User: How can a small binder cover a largely helical site that mixes greasy side chains with charged ones? The target is a Streptococcus DUF3284 domain-containing protein, possibly just one domain of it.

Target sequence: MKIIRELQVTSDEFYDFLENEFLNQINQADNQTKKIDRLKKGLRYSKLSDNVYTKTDYEILDYHRHETYVIQISSHSEKTITSYKTKPCAKGLEVTLEQEQNKLTKNSKSKLIKWMGELLYFGRLSENLYKIQGEIEKTRKEKTQ

Starting minibinder: MSKEVQEGMKEFQAIVNSADTEDVADVAARLTKQILDLAKKMTNKEVARQMLKTLIKILKAFN

The predicted pose of the binder on its target:
Amino acid sequence: MKIIRELQVTSDEFYDFLENEFLNQINQADNQTKKIDRLKKGLRYSKLSDNVYTKTDYEILDYHRHETYVIQISSHSEKTITSYKTKPCAKGLEVTLEQEQNKLTKNSKSKLIKWMGELLYFGRLSENLYKIQGEIEKTRKEKTQ
Amino acid sequence: MSKEVQEGMKEFQAIVNSADTEDVADVAARLTKQILDLAKKMTNKEVARQMLKTLIKILKAFN
């Protein structure tokens, strides 16, 4: 599933957000002996689920600052790949968000349920991008105070 | 934020899967409520408006 949105952020702000999100998690993960300061392909960490004995793995599949950020999230037999691709635009940053899963989503026998579910999923992906913009705006405000 | 998208995907899959064992009208009612709740809370109101327009088009297609 793929969406494209224009965010009112700089490329530096967007990639700083993504880097900080991953680096904060990997440096808080168990068994880290050194602080990791740079995001790159192949970085990974694991977390246990809050209410289940299920381990979730996080891995950077591709990273080119100002161009692309690709993360794989896997648990048990499920694998999801989330891709951000960016380019400058007149009023900020054009962000292409794509998410794929290696397990086929079960098709509803009802086309109504399928289409309504897809609409909800598109709405959630779009809101995620605008929440990222909101977090960047908070960080921007904190730096000027 | 990737985690929040993942959690939403799993919730969506659970609702779609329940349509295999539940009444389609009941599942559609739950999906309608979730779409309306999201549209009410969305940061971008134009996206919310387009979501609601699309919901109406989907419901019309199945009447």

Advisor: It has to bury nonpolar surface while leaving charges either paired or in water. All structures and binding changes here are computed predictions, not measurements. Each trial makes substitutions in the parent, the best binder so far.

User: Would the K10→H + K41→T variant bind less well than the parent?

Advisor: No, it is predicted to bind about as well. In binder helix 1, H10 turns a glancing contact with target E78 into a hydrogen bond. In helix 2, T41 only brushes target E127, as lysine does. Neither is kept.

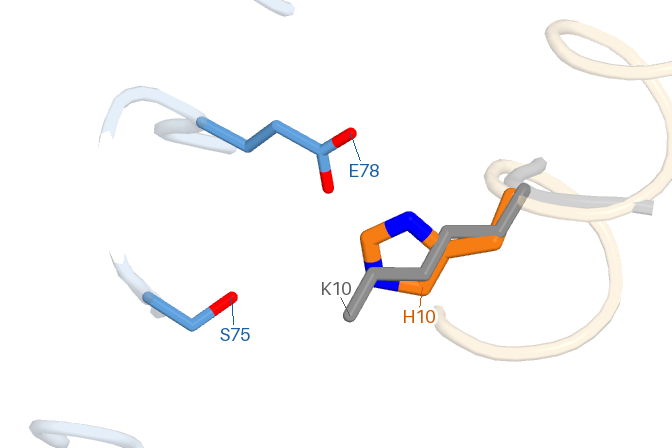
K10→H near target S75 and E78, with the old side chain gray, the new one orange and target residues blue. These views use one predicted model apiece and draw its polar contacts as dashes; a bond that most other predictions lack is treated as absent in the text.

User: Does K3→E + T32→L give better affinity?

Advisor: No, predicted affinity is about equal, so the parent stays. Binder E3 replaces a like-charge approach to target K47 with a salt bridge, and hydrogen-bonds to target Y58 instead of Q25. Position 32 still just grazes target M116.

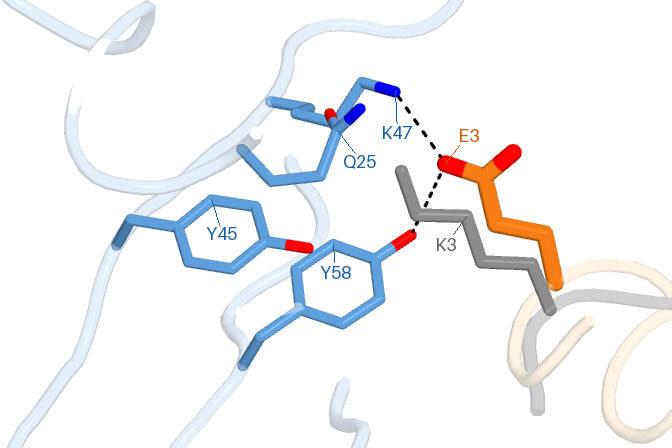
K3→E with target Q25, Y45, K47 and Y58.

User: What's the binding outcome of I35→K + K41→L?

Advisor: A large predicted reduction, with no reliable bound arrangement. The parent's I35, in helix 2, rests against target M116, L119 and L120, whereas its K41 hardly reaches the target. Burying a charge at 35 is the likely problem, though it is not tested alone.

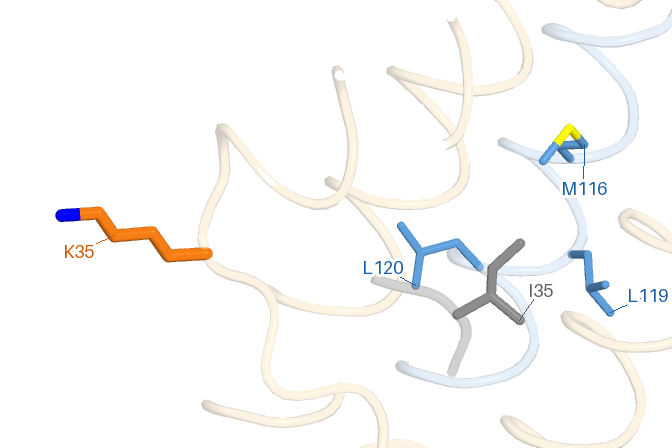
I35→K laid onto the parent's pose, with target M116, L119 and L120.

User: Is the interaction likely to be reinforced by V5→A + F12→V?

Advisor: No, it is expected to stay as is, and neither is kept. Binder A5 gives up valine's packing against target L125 and N128. Binder V12 retains target G117 and adds L120 and R124, so the changes may offset each other.

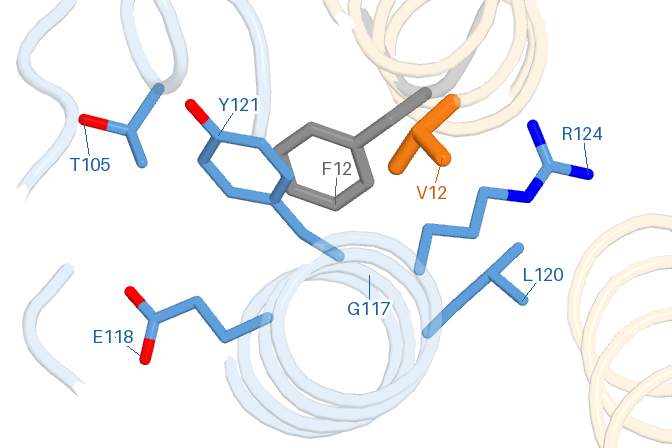
F12→V with target G117, L120, Y121 and R124.

User: Would V27→F + A28→F bind less well?

Advisor: Yes, far less well in the prediction. In binder helix 2, F28 gains packing against target L112 and M116, but F27 loses most of valine's contact with target I113, and binder V24 leaves target S110. Two adjacent rings may be too bulky here.

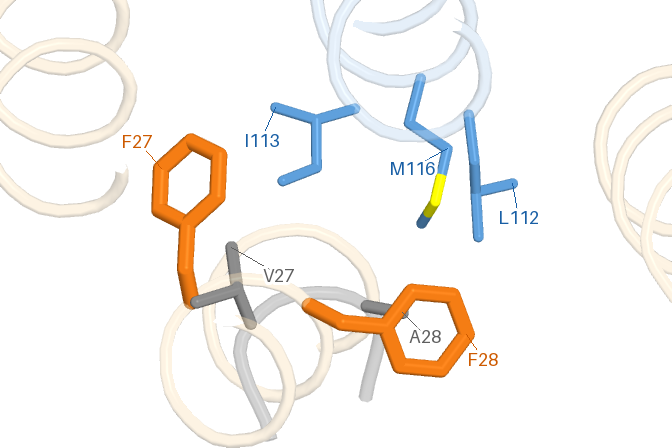
V27→F + A28→F with target L112, I113 and M116.

User: Does M1→I + K3→N improve affinity?

Advisor: No, modelled affinity is about equal, and the parent stays. Binder I1 still nestles against target F17, K131 and I132 but loses the backbone hydrogen bonds. Binder N3 sheds both the bond to target Q25 and the like charge near target K47.

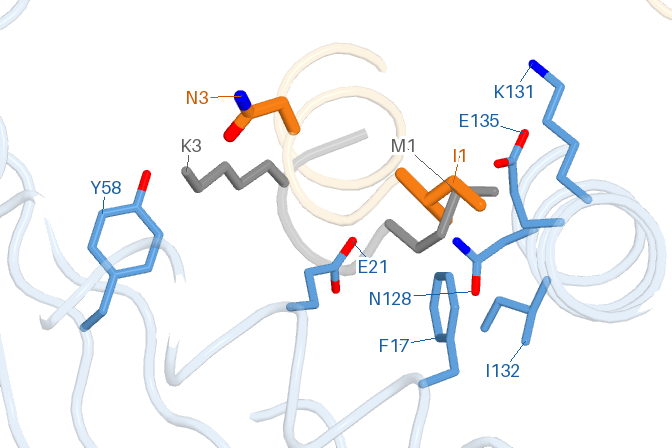
M1→I + K3→N with target F17, E21, Y58, K131 and I132.

User: What does G8→N + M9→I do to binding?

Advisor: It brings a predicted improvement, making this the new parent. In helix 1, N8 lies against target Y121 and R124, replacing glycine's backbone bond to R124. Binder I9 keeps target Q101 and exchanges Y121 for T80. Binder F12 also gains target Y121, and binder L59 gains target M116. Fuller packing may explain the result, but neither substitution can be credited alone.

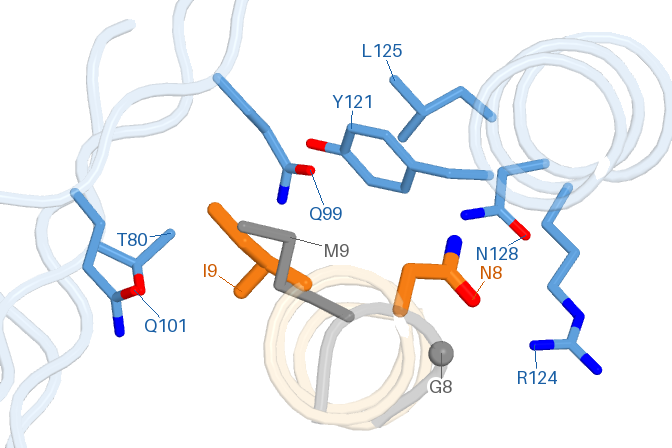
G8→N + M9→I with target T80, Q101, Y121 and R124.

User: Is M1→Y + K10→N + D20→W + V47→H likely to reinforce the interaction?

Advisor: No, it is predicted to undermine it. Binder Y1 adds contacts including target F17, W20 reaches target N107 and K109, and H47 hydrogen-bonds to target R5, while N10 has no lasting partner. However, binder I35 loses target M116 and L119, so peripheral gains may come at the expense of central packing.

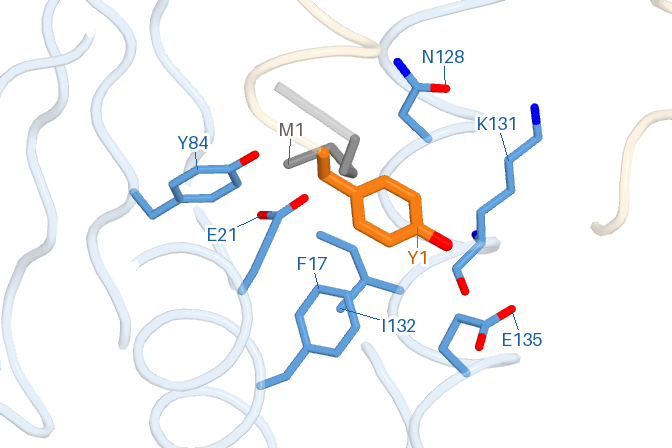
M1→Y with target F17, E21, K131, I132 and E135.

User: Would S2→V + Q13→F + L59→N + F62→W bind less well?

Advisor: Yes, much less well by prediction, with no dependable placement on the target. In the parent, S2 touches target Y58, Q13 hydrogen-bonds to target Q101, L59 meets target M116, and F62 covers target K111, L112 and W115. Which disruption matters is unclear.

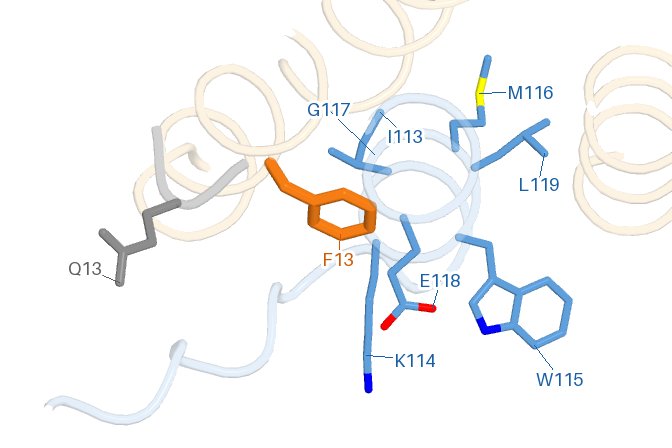
Q13→F laid onto the parent's pose, with target I113 through L119.

User: Does F12→D + V24→E + Q34→N + L55→Y give better affinity?

Advisor: Yes, predicted affinity is better, and all four carry forward. Binder D12 trades the ring's contacts, including target G117 and Y121, for packing against target L120 and a salt bridge to R124, which binder E11 relinquishes. Binder E24 adds a hydrogen bond to target S110. Binder N34 keeps target L120 but loses its bond to R124, and Y55 only skims target L119. The new polar pairings plausibly help, though none is isolated.

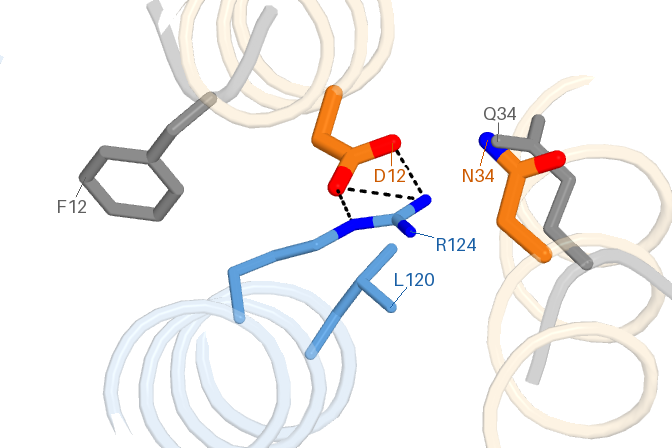
F12→D + Q34→N with target L120 and R124, the old binder laid onto the new pose.

User: What's the binding outcome of I35→W + Y55→F?

Advisor: A predicted reduction. Binder W35 keeps target L119 and L120 but loses M116, while position 55 remains marginal. Binder N34 and M51 also lose packing, suggesting that tryptophan fits this patch poorly despite being hydrophobic.

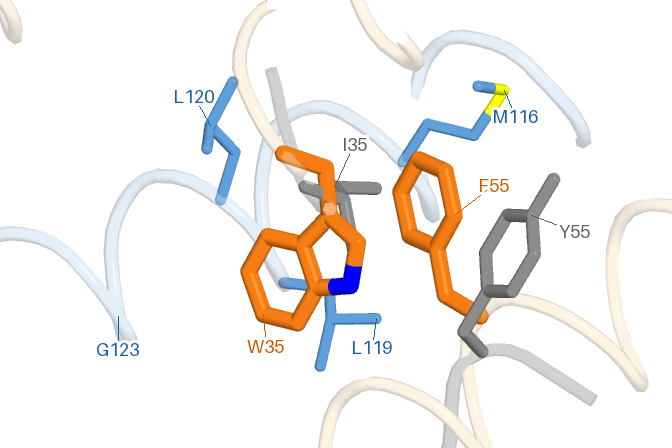
I35→W + Y55→F with target M116, L119, L120 and G123.

User: Is the interaction likely to be reinforced by E4→D + I35→V + M51→D + F62→L?

Advisor: No, it is expected to be greatly weakened. Binder D4 preserves the bridge to target K131, but V35 loses target M116 and L119, and L62 makes no stable contact. In helix 3, D51 swaps packing against target L119, F122 and G123 for a bridge to R5, probably too little to repay the lost nonpolar burial.

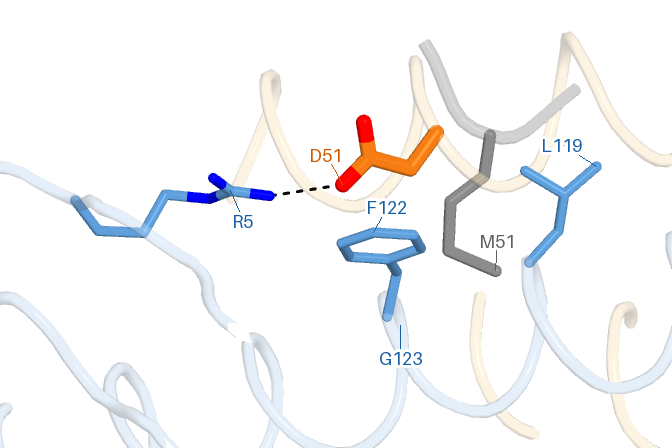
M51→D with target R5, L119, F122 and G123.

User: Would M42→L + F62→H bind less well?

Advisor: No, about as well in the prediction, and neither is kept. Binder loop residue L42 makes firmer contact with target E127. Binder H62 loses target K111 but retains L112, so a smaller ring may suffice there.

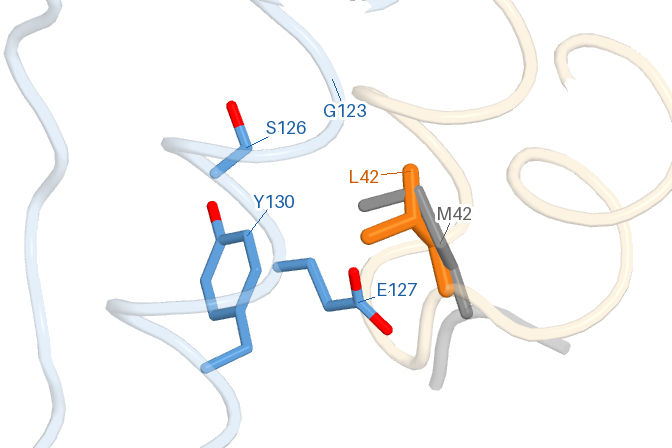
M42→L with target G123, S126, E127 and Y130.

User: Does S2→Q + V5→Y + N8→D + V47→Q raise affinity?

Advisor: No, computed affinity is about equal, leaving the parent in place. Hydrogen bonds form from Q2 to target Y84, Y5 to target Q99, and Q47 to target R5 and S126, while D8 bridges to target R124. Losses may balance these, including S2's backbone bond to target N128 and binder E4's bridge to target K131.

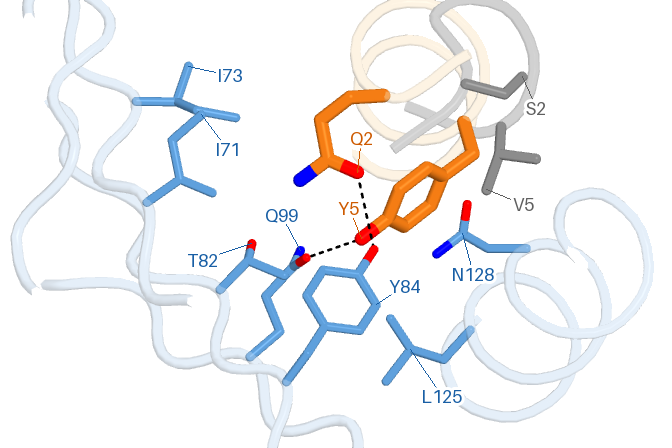
S2→Q + V5→Y with target Y84, Q99 and N128.

User: What happens to binding with L31→A + M51→R?

Advisor: A large predicted drop. Binder A31 keeps target M116 but no longer reaches I113, and R51 keeps target L119 but loses F122 and G123. Binder A28, I58 and F62 lose contacts too, suggesting that the hydrophobic face loosens broadly.

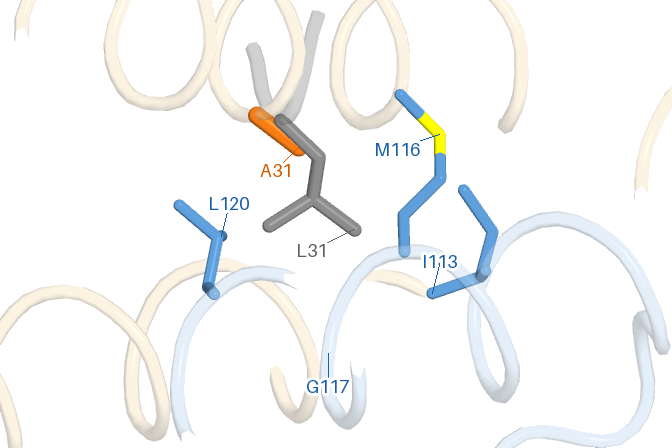
L31→A with target I113, M116, G117 and L120.

User: Is D12→N + N44→S likely to strengthen the interaction?

Advisor: No, it is predicted to weaken it sharply. Binder N12 makes a hydrogen bond to target R124 in place of the salt bridge, while S44 preserves the loop's contact with target Y130. The lost charge may matter in this parent, although uncharged F12 and V12 fare comparably in the starting design, and an effect of S44 cannot be excluded.

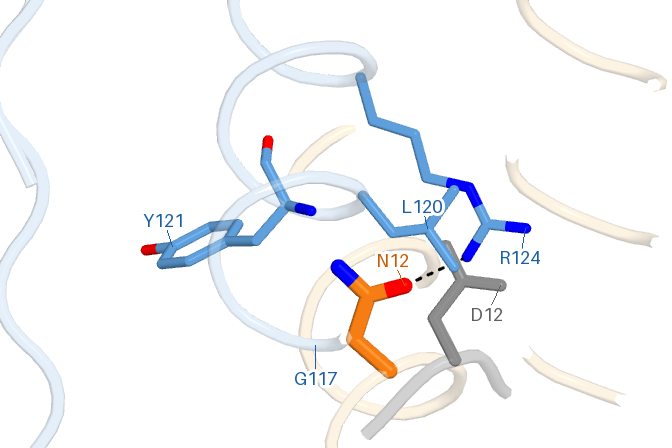
D12→N with target G117, L120, Y121 and R124.

User: Would M1→T + S2→W + V16→M + N34→Y bind less well?

Advisor: Yes, predicted binding is weaker. The binder's first two residues release target N128, with W2 meeting target E21 instead. Binder M16 adds target G117 to I113, and Y34 stays on target L120. These contacts do not single out a cause.

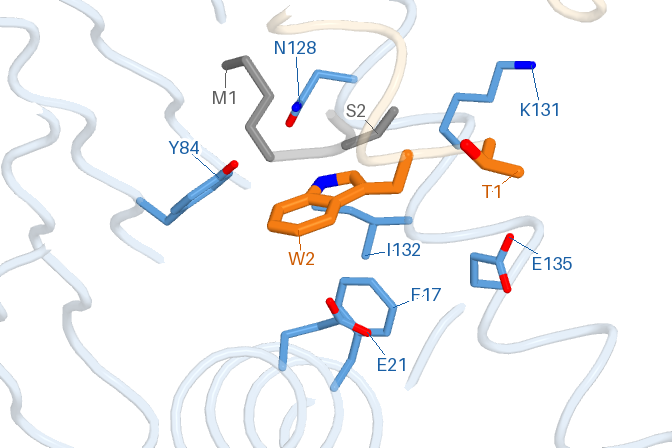
M1→T + S2→W with target E21, N128 and K131.

User: Which design comes out best, and what does this target want?

Advisor: The best carries G8→N + M9→I and F12→D + V24→E + Q34→N + L55→Y, and is predicted to bind far better than the start.

Final sequence: MSKEVQENIKEDQAIVNSADTEDEADVAARLTKNILDLAKKMTNKEVARQMLKTYIKILKAFN

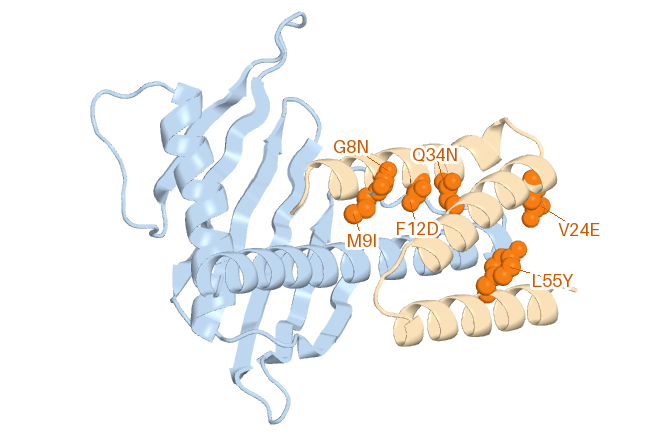
The final complex, with the target pale blue, the binder pale orange and side chains that differ from the start as orange spheres.

The predictions favor medium-sized nonpolar side chains at binder L31, I35 and M51, covering target I113, M116, L119, L120 and F122, with a ring at binder 62 beside target L112. Around that patch, they favor binder N8 and I9 packed near target R124, an aspartate at 12 pairing with that arginine, and a hydrogen-bond acceptor at 24 for target S110. These preferences are inferred from grouped substitutions.

They disfavor variants that put charge at binder 35 or 51, resize I35, shorten L31, or crowd rings into 27 and 28. Extra peripheral contacts often bring no predicted gain, so preserving the central packing comes first.